# Designing a minibinder for a thioredoxin-like fold

The target is a thioredoxin-like fold domain-containing protein from Polarella glacialis.

Target sequence: MAHWAVEIFGAELKTPAGLQPTHEVLAAKRAVLVYFCDRWCPPLSGLMESYEGHEEADVEIVFVSSDEYQSAADYDEQCSSMPWAALLGDGAAAAGLMSRFACTGVPFLAVLDGSDGRLVCRNGRKNVERRERDLRSCLIAWGL

Starting binder sequence: SHRRRVERRLRAEIREGRRLFFAFLRANPGASAAQTRAVRDGIWQELAELAREHGFSEDELWQLI

All structures and effects on binding here are computed by a model, not measured.

## The binder's C-terminal end

Problem: The binder's terminal I65 lies against target P42 and P107, and its backbone hydrogen-bonds to R125. What does I65F do?

Solution: The design comes out ahead in the prediction and becomes the current lead. F65 touches target W40, C41 and P107, so a broad ring probably covers this nonpolar patch better.

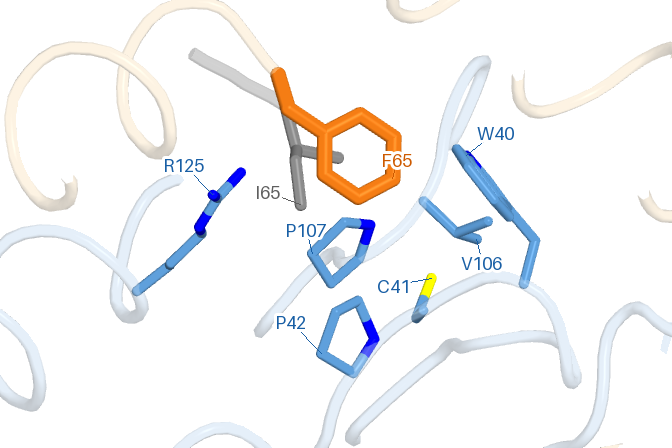
I65F near target W40, C41 and P107, with the old side chain gray, the new one orange and target residues blue. Here and below, any dashes link polar atoms that lie close in one sampled model; the text follows the consensus of the predictions, so the two can differ.

Problem: Binder W62 contacts target P42, L44 and P107, with a backbone hydrogen bond to R125. How does W62Y fare?

Solution: Predicted binding is about the same, so the current lead stays. Y62 keeps only P42 and the backbone bond, suggesting that tryptophan's extra reach is dispensable.

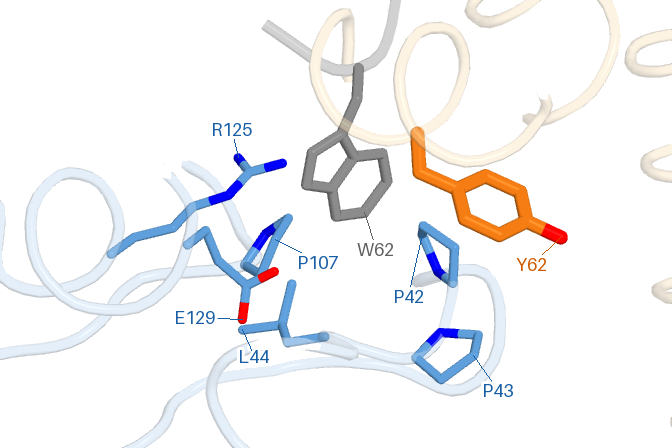
W62Y beside target P42, L44 and P107.

Problem: Binder L25 grazes target R39, while I43, W44 and F65 rest on target W40. What follows from L25K, I43N, W44L and F65G together?

Solution: The design is predicted to bind far worse, and the model cannot place it reliably. Stripping nonpolar surface from around W40 is a plausible cause, though no single change can be blamed.

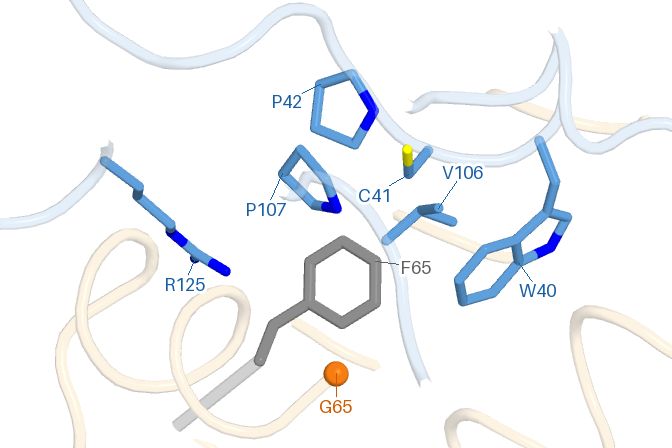
F65G near target W40, C41 and P107.

## Around target R39 and W40

Problem: Binder F21, in helix 1, sits against target R39 and W40. What is the effect of F21Y?

Solution: It falls far behind in the prediction. Y21 touches the same residues, so the contacts do not explain the drop. The added hydroxyl may be hard to accommodate here.

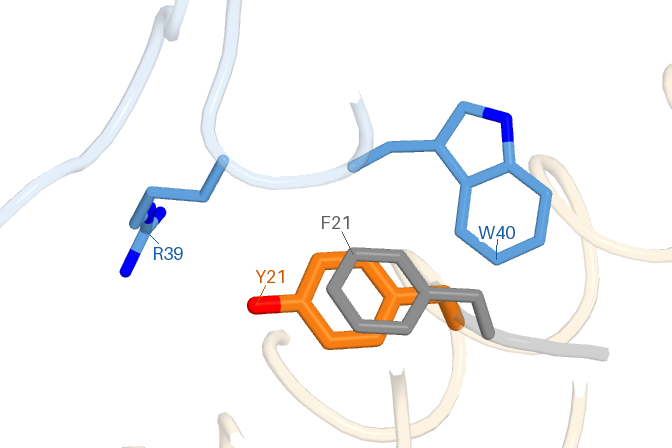
F21Y beside target R39 and W40.

Problem: Binder R18 forms a salt bridge with target D38 and, like F21 and W44, touches W40. Binder Q63 meets target R130. How do R18M, F21V, W44L and Q63Y fare together?

Solution: Predicted binding is far worse. Y63 spreads over target R125, K126 and R130, but the salt bridge goes, V21 misses R39, and L44 on the binder loses P42 and a hydrogen bond to W40's backbone. Shrinking two aromatics may outweigh the gains.

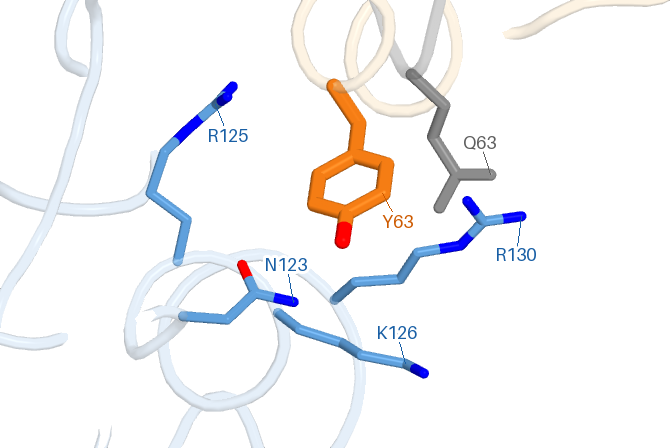
Q63Y near target R125, K126 and R130.

Problem: What happens with R18Q alone, at the binder arginine that pairs with target D38 and touches W40?

Solution: The design comes out level and is not kept. Q18 still touches W40 without the salt bridge, so that charge pair appears to add little.

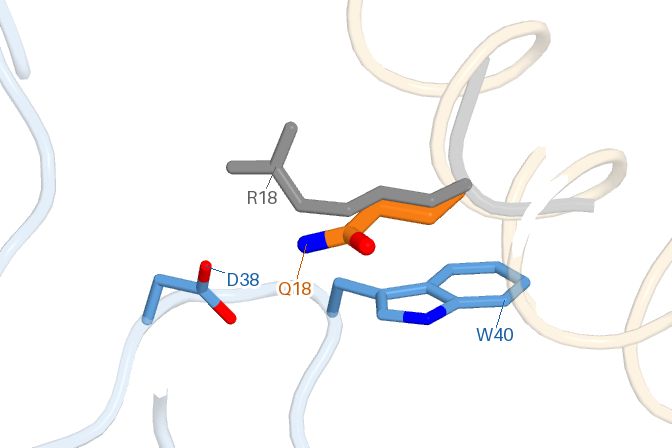
R18Q beside target D38 and W40.

Problem: Binder F22, in helix 1, contacts target D38 and W40. What does F22Y do?

Solution: The prediction hardly moves, and F22 stays. Y22 adds hydrogen bonds to target D67 and the backbone of R39, but these may only repay the cost of taking polar groups out of water.

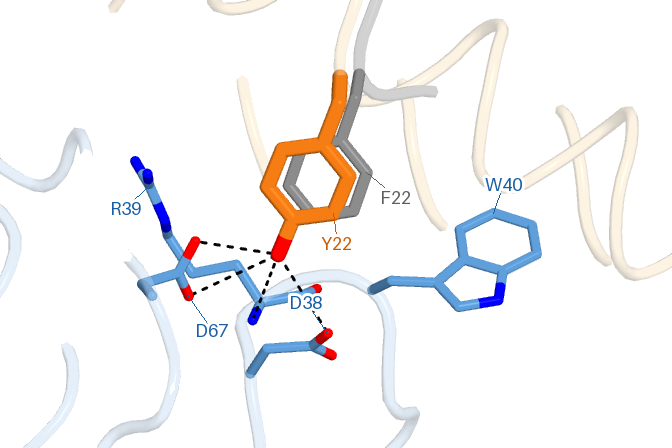
F22Y among target D38, R39, W40 and D67.

## The flanks of the interface

Problem: Binder I14 brushes target W40, R37 forms a salt bridge with E77, D59 has no stable partner, and F65 covers W40, C41 and P107. How do I14S, R37Q, D59E and F65N fare?

Solution: This design lands far behind in the prediction. Q37 loses E77, and N65 only skims target W40 and R125. Losing the terminal ring and the salt bridge could both contribute.

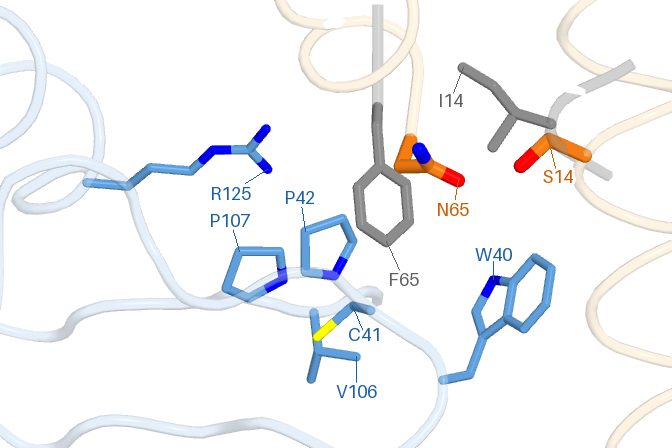
F65N and I14S around target W40, C41 and P107.

Problem: Binder F21 and L25 face target R39, W62 covers P42, L44 and P107, and Q63 meets R130. What comes of F21L, L25E, W62L and Q63E?

Solution: The design is predicted to bind far worse. E25 and E63 form salt bridges with target R39 and R130, but L21 loses R39, and L62 loses L44 and P107. The new charge pairs seem unable to compensate for the lost rings.

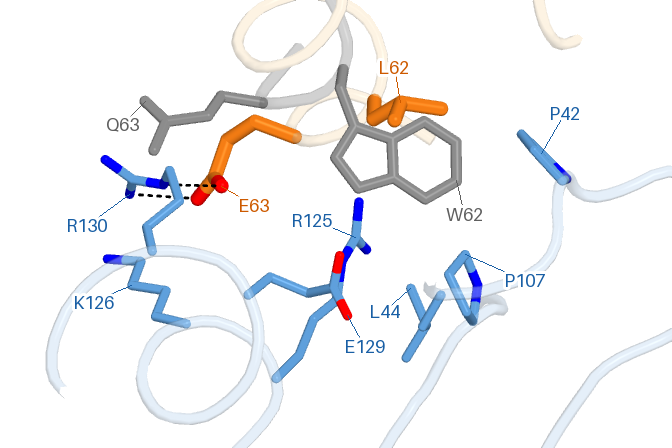
W62L and Q63E near target P42, R125 and R130.

Problem: Binder R37, in helix 2, pairs with target E77. What is the effect of R37K?

Solution: It comes out behind in the prediction. Lysine keeps the charge but, with its shorter reach, finds no lasting partner. The likely cost is a lost contact that nothing replaces.

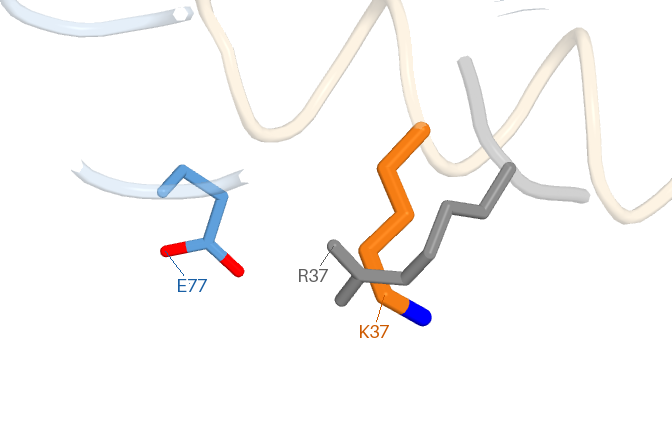
R37K beside target E77.

## The pocket for target W40

Problem: Binder R18, F22 and R40 all contact target W40, I14 brushes it, and R40 also hydrogen-bonds to the backbone of target C41. How do I14T, R18L, F22K and R40M fare?

Solution: Predicted binding is far worse, with no trustworthy bound arrangement. Altering so much of the lining may disrupt the pocket, but the changes cannot be judged separately.

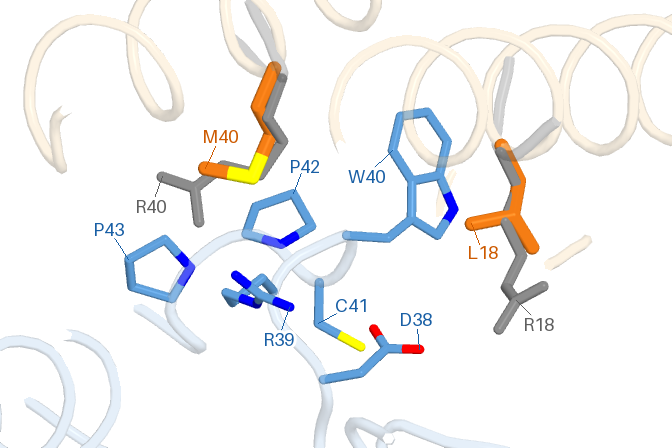
R40M and R18L near target D38, W40 and C41, with the variant laid onto the earlier design's pose.

Problem: Binder F22, R40, W44 and F65 surround target W40. What follows from F22N, R40Y, W44Y and F65Y?

Solution: The design draws level in the prediction, and the current lead stands. N22 loses contact and binder R37 parts from target E77, but all three tyrosines touch W40, and Y65 also reaches C41 and P42. Keeping the pocket aromatic may offset the losses.

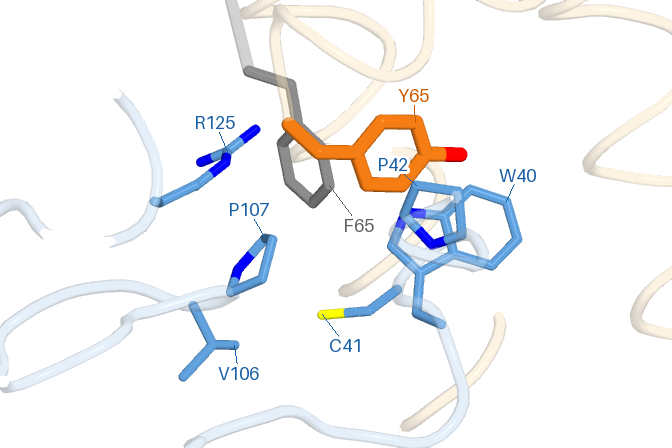
F65Y near target W40, C41 and P42.

Problem: Binder L47, in helix 2, leans on target W40. What does L47F do?

Solution: Predicted binding is essentially unchanged, so L47 stays. F47 touches the same residue, suggesting that leucine already supplies enough nonpolar surface.

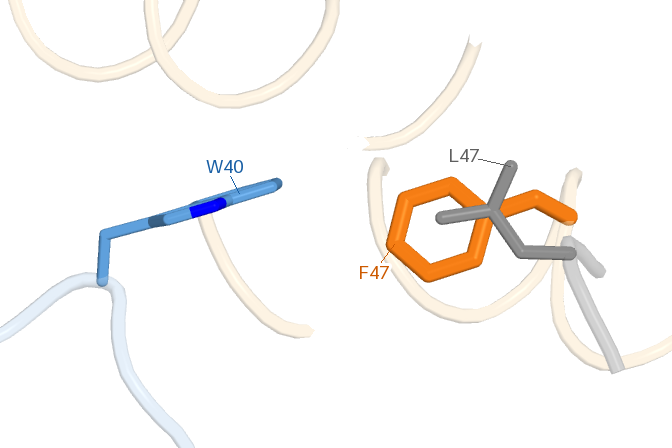
L47F beside target W40.

## The target helix and the pocket's rim

Problem: Binder R18 pairs with target D38, A33 touches E77, R37 pairs with E77, and Q63 meets R130. How do R18Q, A33Y, R37M and Q63S fare together?

Solution: The design is predicted to bind better and becomes the current lead, carrying all four changes. Y33 lies across target D74, E77 and Q78, and M37 rests on R39, while Q18 keeps W40 and S63 only grazes R130. Since R18Q alone was neutral, the new packing at 33 and 37 is a plausible source of the gain, though neither change is isolated.

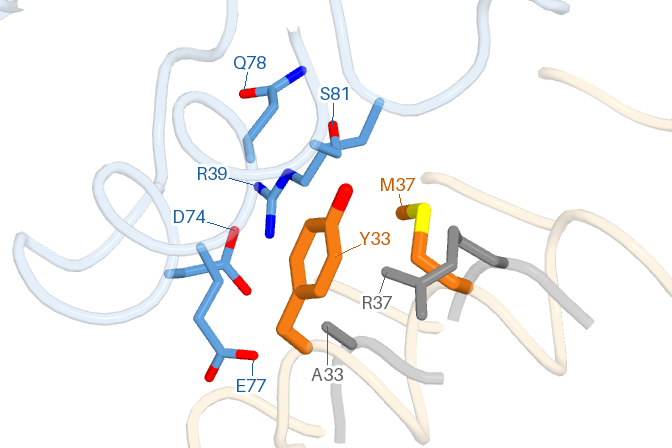
A33Y and R37M near target R39, D74, E77 and Q78.

Problem: Binder I14, in helix 1, makes only glancing contact with target W40. What is the effect of I14Y?

Solution: It slips behind in the prediction. Y14 hydrogen-bonds to target W40 and touches P42, but binder L47 and F65 lose W40. The larger ring may displace more useful contacts.

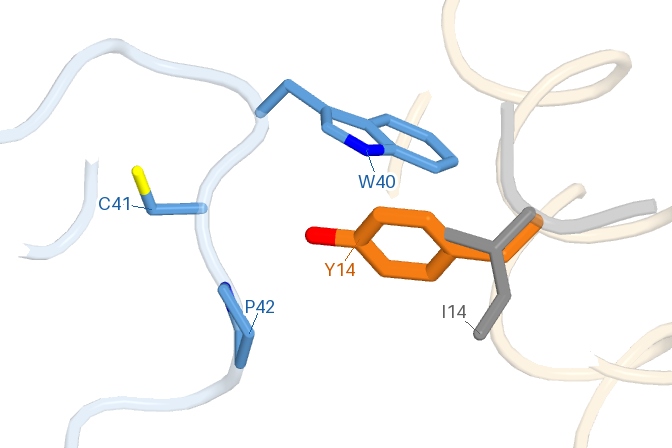
I14Y beside target W40, C41 and P42.

Problem: Binder F21 and W44 flank target W40, Y33 covers D74, E77 and Q78, and D59 has no stable partner. What comes of F21Y, Y33N, W44Y and D59F?

Solution: The design is predicted to bind far worse. N33 hydrogen-bonds to target R39, E77 and the backbone of D74, and Y44 keeps the old contacts, but binder F65 loses C41 and P107. F21Y is a suspect, since it caused a large drop alone.

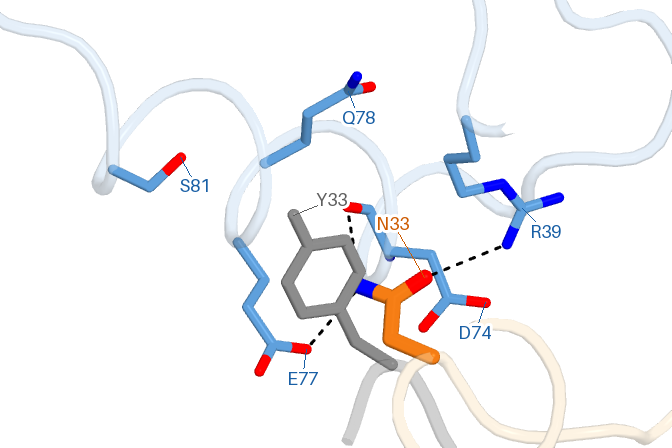
Y33N near target R39, D74 and E77.

## What the target wants from a binder

The best design carries I65F, R18Q, A33Y, R37M and Q63S. It comes out far ahead of the start in the prediction, with a confidently modelled interface.

Final binder sequence: SHRRRVERRLRAEIREGQRLFFAFLRANPGASYAQTMAVRDGIWQELAELAREHGFSEDELWSLF

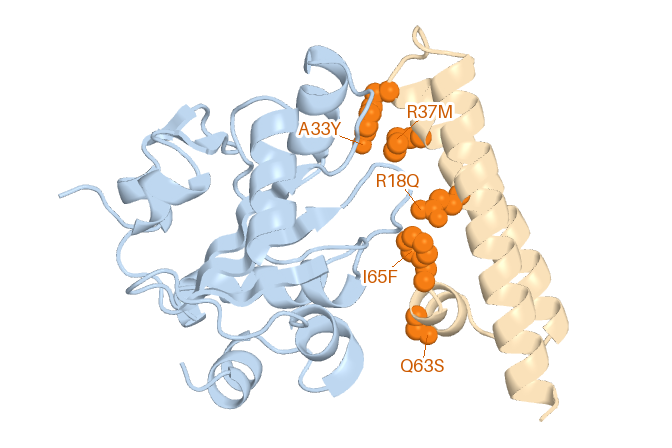
The final complex, with the target pale blue, the binder pale orange and side chains that differ from the start as orange spheres.

The predictions favor a largely nonpolar, aromatic pocket around target W40, built from binder F21, F22, I43, W44, L47 and F65, with R40 and W44 hydrogen-bonding to the target backbone. Position 21 does best as phenylalanine, and position 65 favors an aromatic ring against target W40 and C41. Binder W62 covers target P42, though tyrosine serves about as well.

There is also latitude for glutamine at 18, tyrosine at 22 and phenylalanine at 47. Tyrosine at 33 against the target helix and methionine at 37 against R39 are favored as part of a combination.

The predictions argue against tyrosine at 14 or 21, lysine at 37, and replacing several pocket residues with smaller, nonaromatic ones. Extra hydrogen bonds or salt bridges do not by themselves signal better predicted binding.